# Shaping a nanobody against a YtkA-like domain

A histidine, its ring able both to pack and to form hydrogen bonds, stands among methionines and acidic side chains on the strands of our target, a YtkA-like domain-containing protein from Macrococcus. Every structure and outcome here comes from computation, and no affinity has been measured.

Target: MKKLFIIAASALMLTACGQETQQEGHEGHGTHSESKSVTPLTVDLKVPAKAKAGDSVKITATVKHGKTFVNEADEVMFEIIKDKDMKNSVKEKVKKAKDGVYTLEYTFKEKGNYNVISHVTAHNQHTMPNADIVVE

Starting nanobody: QVQLVESGGGLVQAGGSLRLSCAASGSTANFRFLGWYRQAPGKERELVAAIFIPLGGIYYADSVKGRFTISRDNAKNTVYLQMNSLKPEDTAVYYCAARSVFIKPDYWGQGTQVTVSS

In silico complex, binder last:
Amino acid sequence: MKKLFIIAASALMLTACGQETQQEGHEGHGTHSESKSVTPLTVDLKVPAKAKAGDSVKITATVKHGKTFVNEADEVMFEIIKDKDMKNSVKEKVKKAKDGVYTLEYTFKEKGNYNVISHVTAHNQHTMPNADIVVE
Amino acid sequence: QVQLVESGGGLVQAGGSLRLSCAASGSTANFRFLGWYRQAPGKERELVAAIFIPLGGIYYADSVKGRFTISRDNAKNTVYLQMNSLKPEDTAVYYCAARSVFIKPDYWGQGTQVTVSS
């Protein structure tokens, strides 16, 4: 006997958000998309645009859920890809943050065009923004 | 160019099991994330289980740990979600999603309904 049915039915009938006029005039239509009801996980990835081979570089990912910093993400991993060689990428996990900032100090040993991807999982969401760096 | 097609949803009694499948077509070589999301009426979409491809890590939401298992058959380009000990709270549309390096947007399947009755 599942008493939970009452709650689910009520919520569905009352909170069909966007049912009010069917389309909010949709200005273009913004229909009832789940994307409008999600508090987003966001990542501000900062990577210097250039470095010299042999230099240590500071790479940071600042992770927020809505306005709140995320210090205990389920995973933060930096993937570093040299010259689009996706098979041989470097992967570095970072477990500790301060004020939502996950930091990797990384030394680029070889010249090349690199892409840095921050893989972030938290709050039942996943995102992986990326940025380029040229190593001369 | 990549398509994801879910199957295996349906109606099942509480305590029962279902196996969802997500067949991928097109180029999958650059995938970095394969995941199952779900969305119940009136709730936010949530990541339920995922495989992180360079390192092979696996993620489960706390609400499904021990009951759900994600797996992948590379030969068939298919990701599975084995759902055991199902509860009415697992009732949702389940979506398969994939993320690739350098390619936007994310790829999503059409969704498959799972309904768990008492």
């Amino acid at each position: 006997m599942k008493k939970l049915f009452i709650i689910a039915a009520s919520a569905l009938m009352l909170t069909a958000c966007g049912q009010e006029t069917q389309q909010e005039g949709h200005e273009g239509h913004g229909t009832h998309s789940e994307s409008k009801s999600v508090t987003p996980l966001t990542v501000d990835l900062k990577v210097p645009a250039k470095a010299k081979a042999g230099d240590s570089v500071k790479i940071t990912a600042t992770v927020k859920h809505g306005k709140t910093f995320v210090n205990e993400a389920d995973e933060v991993m930096f993937e570093i890809i040299k010259d689009k060689d996706m098979k041989n990428s470097v992967k570095e996990k970072v477990k500790k943050a301060k004020d939502g900032v996950y930091t990797l100090e990384y030394t680029f040993k070889e010249k090349g065009n690199y892409n840095v991807i921050s893989h972030v999982t938290a709050h039942n969401q996943h995102t992986m923004p990326n940025a380029d760096i040229v190593v001369e | 160019q990549v398509q994801l097609v879910e199957s295996g949803g349906g109606l099942v009694q509480a305590g029962g099991s279902l196996r969802l499948s997500c067949a991928a077509s097109g180029s999958t070589a650059n995938f970095r994330f394969l995941g199952w999301y779900r969305q119940a009426p009136g709730k936010e979409r949530e990541l339920v289980a995922a495989i992180f491809i360079p390192l092979g890590g696996i993620y489960y939401a706390d609400s499904v740990k021990g009951r759900f298992t994600i797996s992948r058959d590379n030969a068939k380009n298919t990701v599975y979600l084995q759902m055991n000990s199902l509860k009415p709270e697992d009732t949702a549309v389940y979506y398969c999603a994939a993320r690739s390096v350098f390619i936007k947007p994310d790829y999503w399947g059409q969704g498959t309904q799972v309904t768990v009755s008492s």

Numbering runs sequentially along each chain, without an antibody scheme. Each design modifies the reference, the best nanobody so far, and is compared with it.

## 1. N30D+Y59L

What happens with an acid in CDR1 and a leucine in CDR2? The predicted effect is strongly negative, and the model cannot place the nanobody reliably. Its Asn30 originally rests against target Met86, while Tyr59 packs on target Asp74 and Thr121 and hydrogen-bonds to Asn124. Leucine cannot make that bond, but either substitution could be responsible.

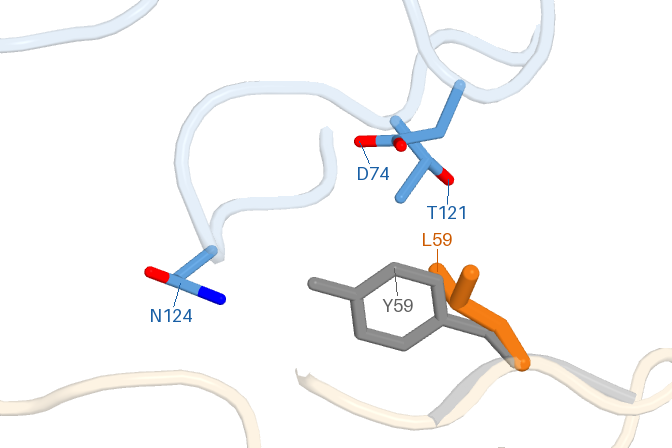
Y59L overlaid on the reference pose near target Asp74, Thr121 and Asn124, with the old side chain gray, the new orange and the target blue. These views use one predicted model apiece and draw its polar contacts as dashes; the text follows the consensus of the predictions, so the two can differ.

## 2. K104N

Does removing a positive charge from CDR3 matter? This design is predicted to bind more weakly, and its placement becomes uncertain. The nanobody's Lys104 has no lasting hold on the target, so contacts do not explain the decline.

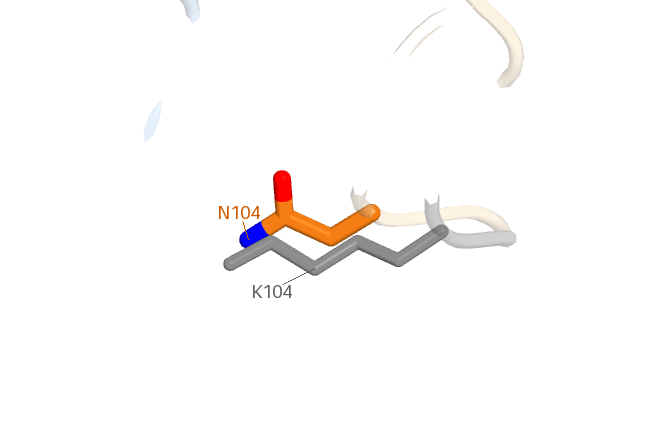
K104N overlaid on the reference pose, with no target residue close enough to draw.

## 3. R32K+F52Y

How do two conservative substitutions fare together? The modelled interface deteriorates sharply, leaving no dependable pose. In the reference, CDR1's Arg32 forms a salt bridge with target Glu79, packs on it, His119 and Met128, and hydrogen-bonds to the Met86 backbone. CDR2's Phe52 lies against target Glu75, Thr121 and His126. Lysine keeps the charge but lacks arginine's flat, bond-rich tip, and tyrosine adds a hydroxyl; their effects cannot be separated.

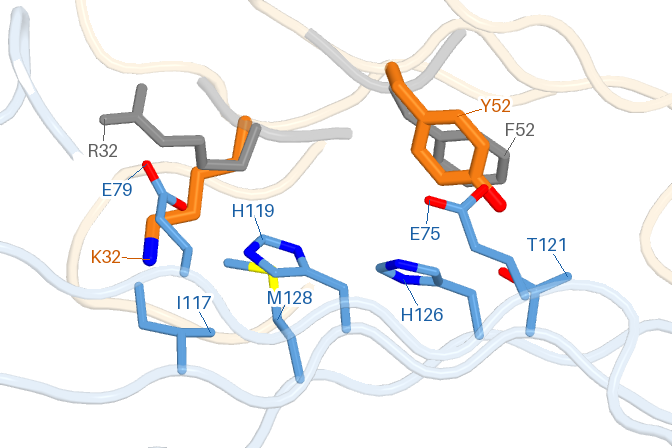
R32K+F52Y overlaid on the reference pose near target Glu75, Glu79, His119 and His126.

## 4. R32N

What about a small polar residue at CDR1 position 32? Predicted binding is far weaker, with no settled arrangement. Asparagine is neutral and short, so it probably cannot replace arginine's links to target Glu79 and Met86.

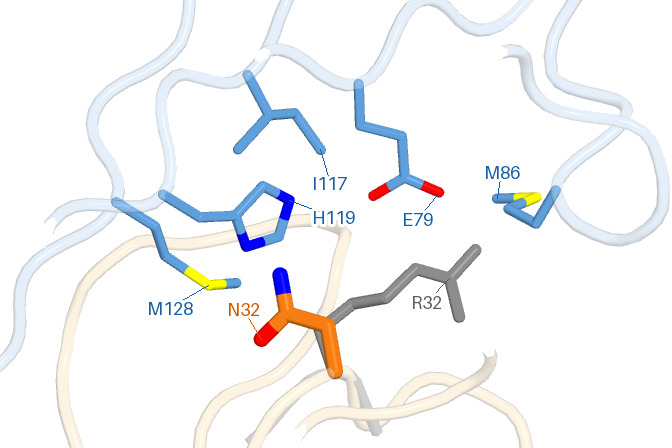
R32N overlaid on the reference pose near target Glu79, Met86 and Met128.

## 5. P54K

How does CDR2 respond to lysine in place of proline? The predicted effect is heavily negative, and docking becomes unreliable. The nanobody's Pro54 packs on target Lys91. The substitution may bring like charges together while loosening a loop that proline stiffens.

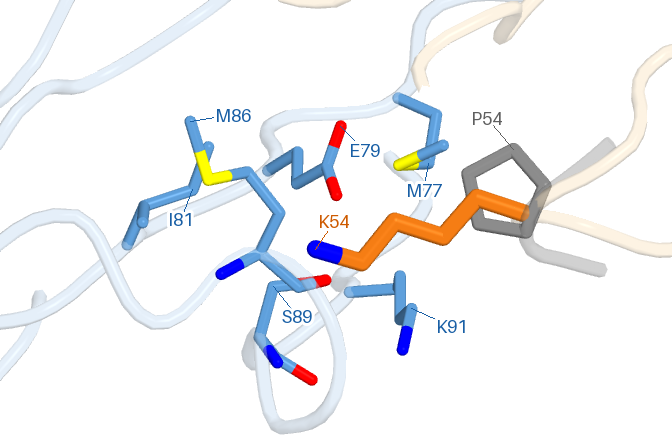
P54K overlaid on the reference pose near target Met77, Glu79 and Lys91.

## 6. F52L+L55Y

What if CDR2's aromatic ring moves along the loop? The modelled interface is about as good as before, so the reference stays. In a shifted pose, the nanobody's Leu52 only grazes target Glu75 and His126 and loses Thr121. Tyr55 keeps leucine's packing on target Met77 and Lys93, gives up Lys91 and adds a hydrogen bond to Glu75. Gains and losses may cancel.

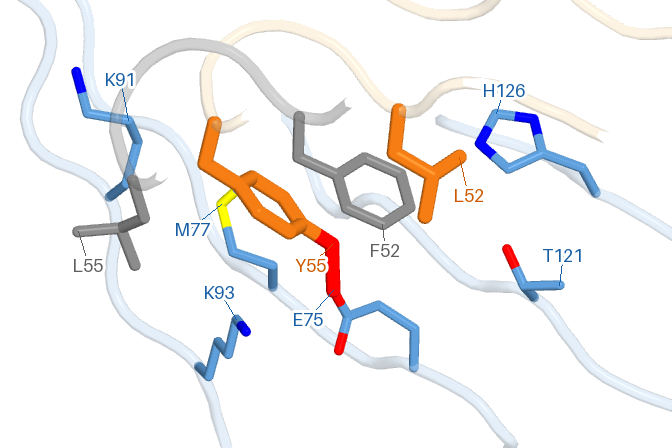
F52L+L55Y beside target Glu75, Met77, Lys93 and His126.

## 7. R32V

How does a hydrophobic residue do at CDR1 position 32? The design is predicted to bind much more weakly and finds no convincing fit. Valine can supply neither the salt bridge to target Glu79 nor the hydrogen bond to Met86, a likely reason.

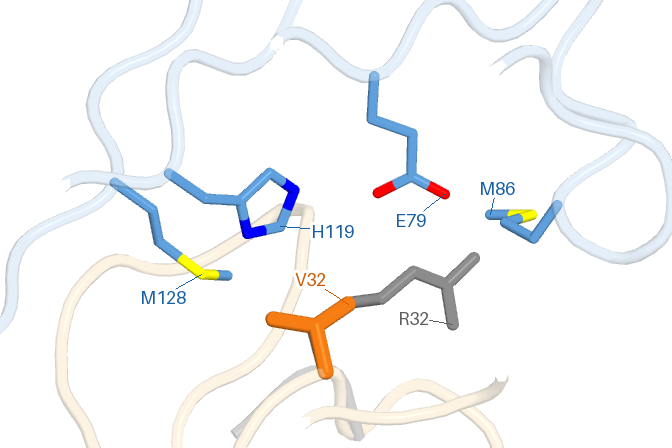
R32V overlaid on the reference pose near target Glu79, Met86 and His119.

## 8. V101E

What does an acid do in CDR3? The modelled interface deteriorates badly, and the pose is left in doubt. The nanobody's Val101 sits on target Ile81 and Ile117. Burying a charge against these greasy side chains would probably cost hydration with little in return.

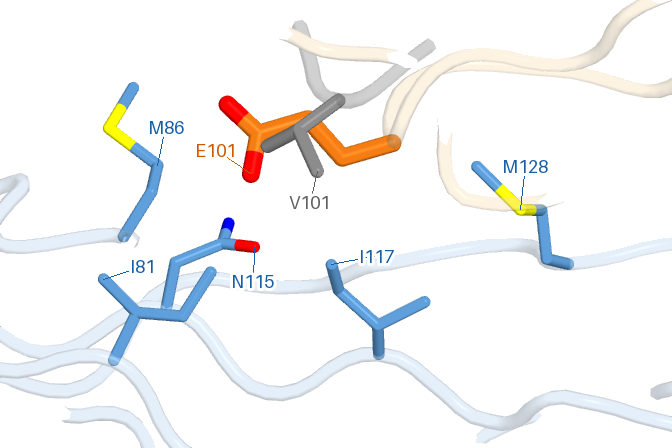
V101E overlaid on the reference pose near target Ile81 and Ile117.

## 9. I103Q

And a neutral polar residue further along CDR3? The predicted effect is positive, and this design becomes the reference. The pose shifts, but neither isoleucine nor glutamine touches the target consistently, so contacts leave the gain unexplained.

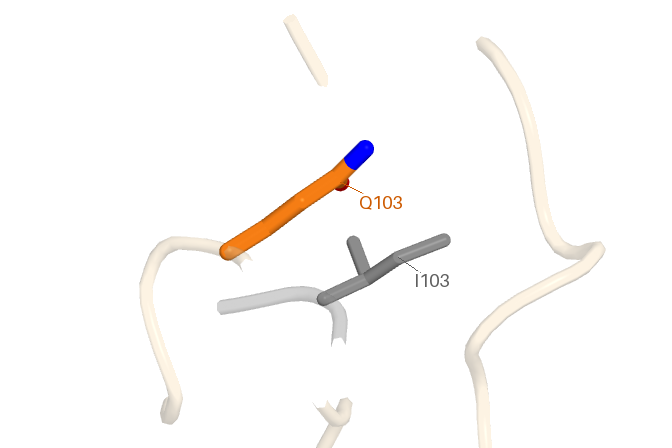
I103Q, with no target residue within drawing range.

## 10. R32N

How does this CDR1 substitution behave alongside I103Q? Again the predicted effect is strongly negative, with no trustworthy pose. The nanobody's Arg32 retains its earlier contacts in this reference and also packs on target Met86, a network asparagine seems too short to span.

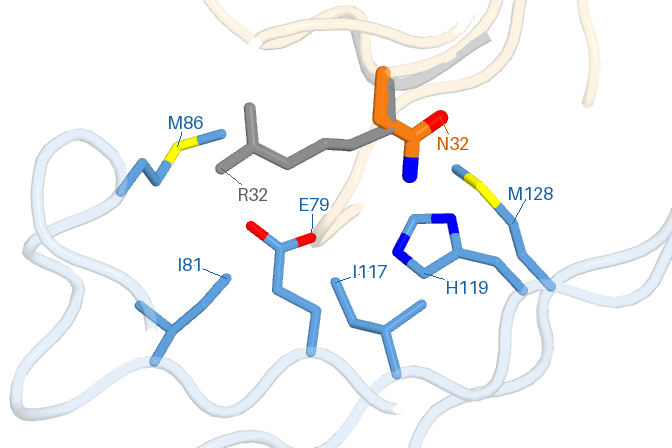
R32N overlaid on the updated reference pose near target Glu79, Met86 and His119.

## 11. Y59T

What happens with a smaller hydroxyl-bearing residue in CDR2? Binding is predicted to be much weaker, and the model settles on no clear placement. Threonine probably cannot carry its hydroxyl out to target Asn124 as Tyr59 does, or cover Asp74 and Thr121.

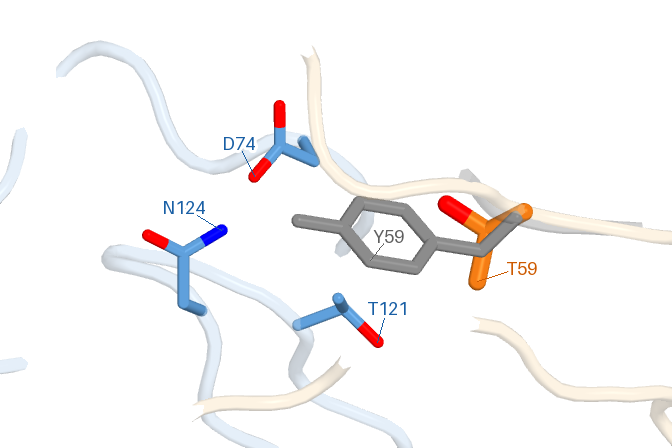
Y59T overlaid on the reference pose near target Asp74, Thr121 and Asn124.

## 12. G57K+D106N

What follows from adding a CDR2 lysine and neutralizing a CDR3 acid? The modelled interface improves greatly, and both substitutions enter the reference. Neither original residue has a steady contact. Now Lys57 forms a salt bridge with target Glu75, despite the like charge of target Lys93 nearby, and Asn106 brushes target Glu20.

As the pose shifts, the nanobody's Pro54 gains target His119 and its Val101 gains Met86. Its Asn30 leaves Met86, while Arg32 loses its Glu79 packing and its Met86 backbone bond. The new salt bridge is a plausible contributor, but neither substitution is tested alone.

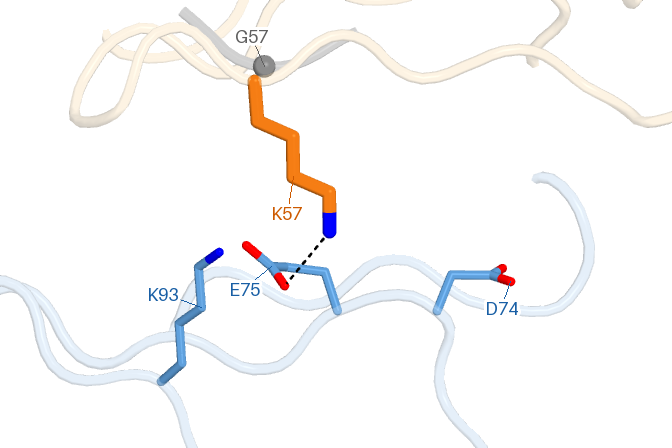
G57K beside target Asp74, Glu75 and Lys93.

## 13. Y59F

What if CDR2's tyrosine keeps only its ring? The predicted effect is large and negative. Phe59 packs on target Asn124 but loses the hydrogen bond and the Thr121 contact. The pose moves, and framework Leu47 loses its packing and backbone bond with Asn124, while framework Glu44 leaves target Val38. The nanobody's Asn30 and Arg32 recover contacts with target Met86, evidently too little to compensate. The hydroxyl appears to help hold this edge in place.

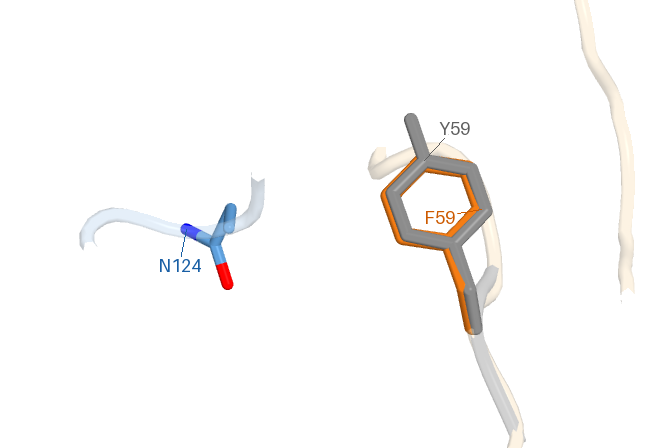
Y59F beside target Asn124, with the old binder laid onto the new pose.

## 14. F52T

How does threonine fare at CDR2 position 52? The modelled interface deteriorates markedly. Threonine keeps target His126 but loses Thr121, and in the shifted pose the nanobody's Pro54 parts from target Met77 and His119. Hydrophobic bulk may support this loop, though the earlier leucine design suggests it need not always be aromatic.

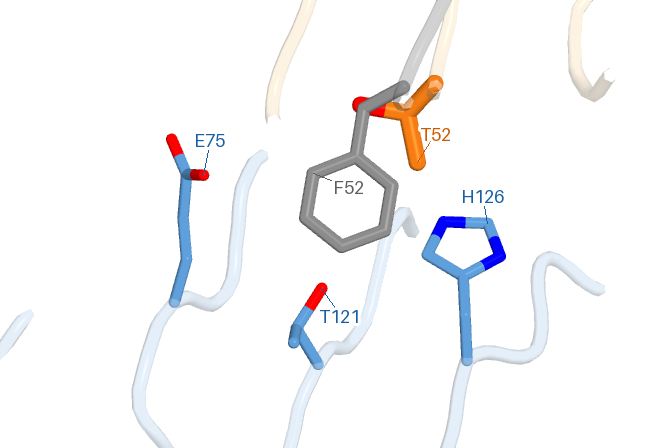
F52T beside target Glu75, Thr121 and His126.

## 15. L55I

Does moving a side-chain branch in CDR2 make a difference? This design is predicted to bind more tightly and takes over as the reference. Both residues pack on target Lys91. Elsewhere, the nanobody's Asn30 regains target Met86 and its Phe52 loses His126, an exchange that does not clearly explain the gain.

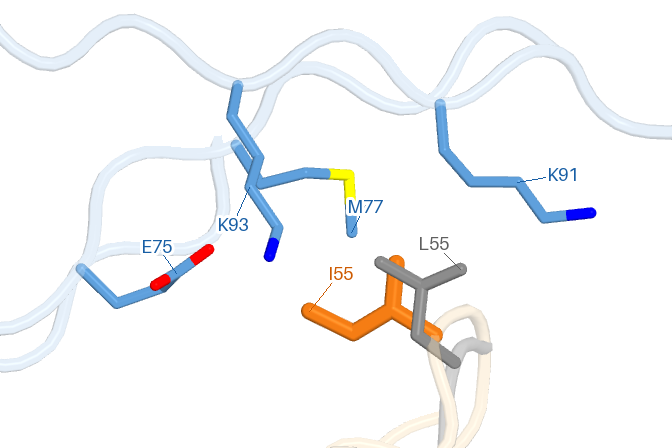
L55I beside target Met77, Lys91 and Lys93.

## 16. F33N

What happens when a CDR1 ring gives way to an amide? Predicted binding is far weaker, without a credible pose. The nanobody's Phe33 packs on target His126, and asparagine probably offers too little surface to match it.

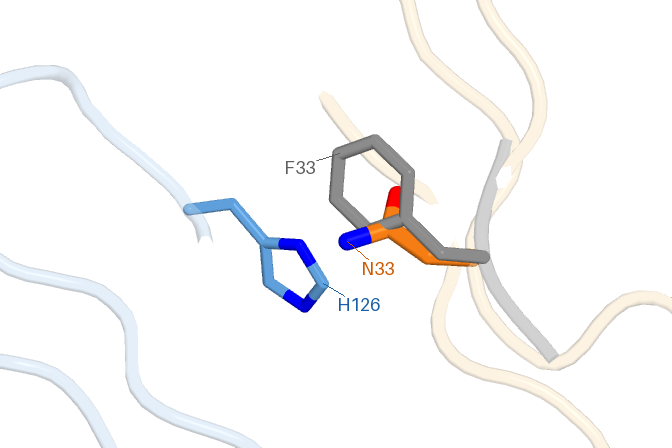
F33N overlaid on the reference pose near target His126.

## 17. F33W

What about a larger ring at that position? The predicted effect is severely negative, and the nanobody's position is unresolved. Tryptophan may crowd the space by target His126. Together with the asparagine result, this suggests a close fit to phenylalanine.

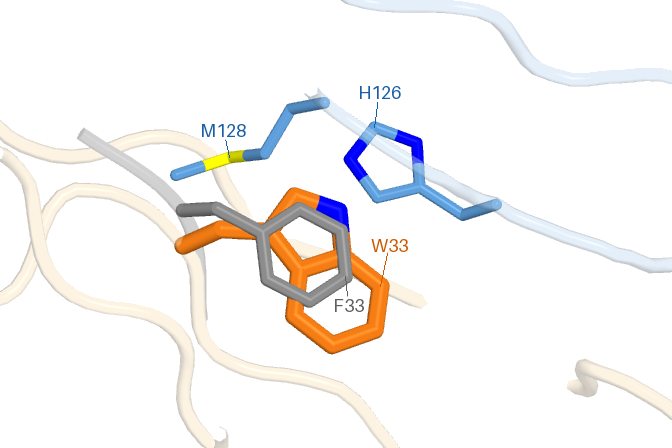
F33W beside target His126 and Met128.

## 18. R32I

How does isoleucine do at CDR1 position 32? The modelled interface deteriorates steeply, and no reliable complex emerges. Arginine here packs on target Met86 and Met128 and pairs with Glu79. Isoleucine suits methionines chemically, but lacks the charge and probably the reach.

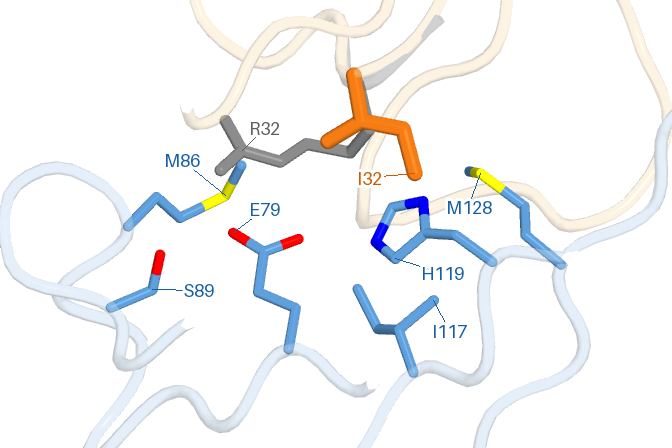
R32I overlaid on the reference pose near target Glu79, Met86 and Met128.

## What the predictions favor

The best design is the fifteenth, carrying L55I+G57K+I103Q+D106N. It is predicted to bind far more tightly than the start, with a confidently modelled interface.

Final nanobody: QVQLVESGGGLVQAGGSLRLSCAASGSTANFRFLGWYRQAPGKERELVAAIFIPIGKIYYADSVKGRFTISRDNAKNTVYLQMNSLKPEDTAVYYCAARSVFQKPNYWGQGTQVTVSS

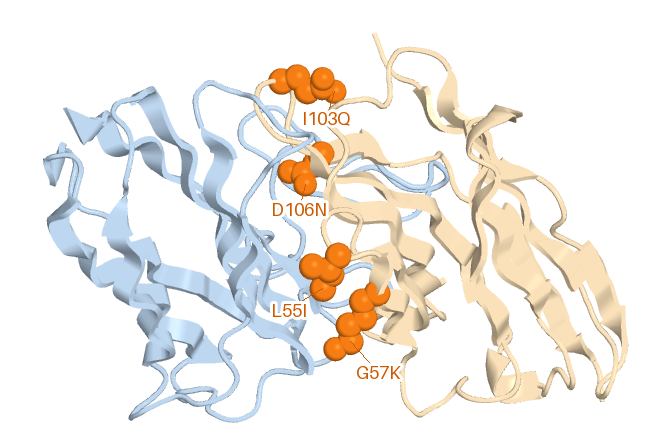
The final complex, with the target pale blue, the nanobody pale orange and changed side chains as orange spheres.

The predictions favor a nanobody with Arg32 reaching target Glu79, Phe33 against target His126, and Tyr59 offering its hydroxyl to target Asn124. CDR2 does best with hydrophobic bulk at 52 over target Thr121, and Pro54 and Ile55 against target Lys91. Lys57 pairs with target Glu75, though its benefit is shared with Asn106 and cannot be isolated.

In CDR3, hydrophobic Val101 and Phe102 cover the target patch around Ile81, Met86 and Ile117, while Gln103 and Lys104 are favored for reasons the contacts do not reveal. The nanobody's Arg99, bonded to target Glu24 and His126, and its framework Tyr37 and Leu47 also join the interface but, like Phe102, are never varied.

The models argue against shortening or neutralizing nanobody position 32, resizing 33, removing the hydroxyl at 59, or placing threonine at 52, lysine at 54 or an acid at 101.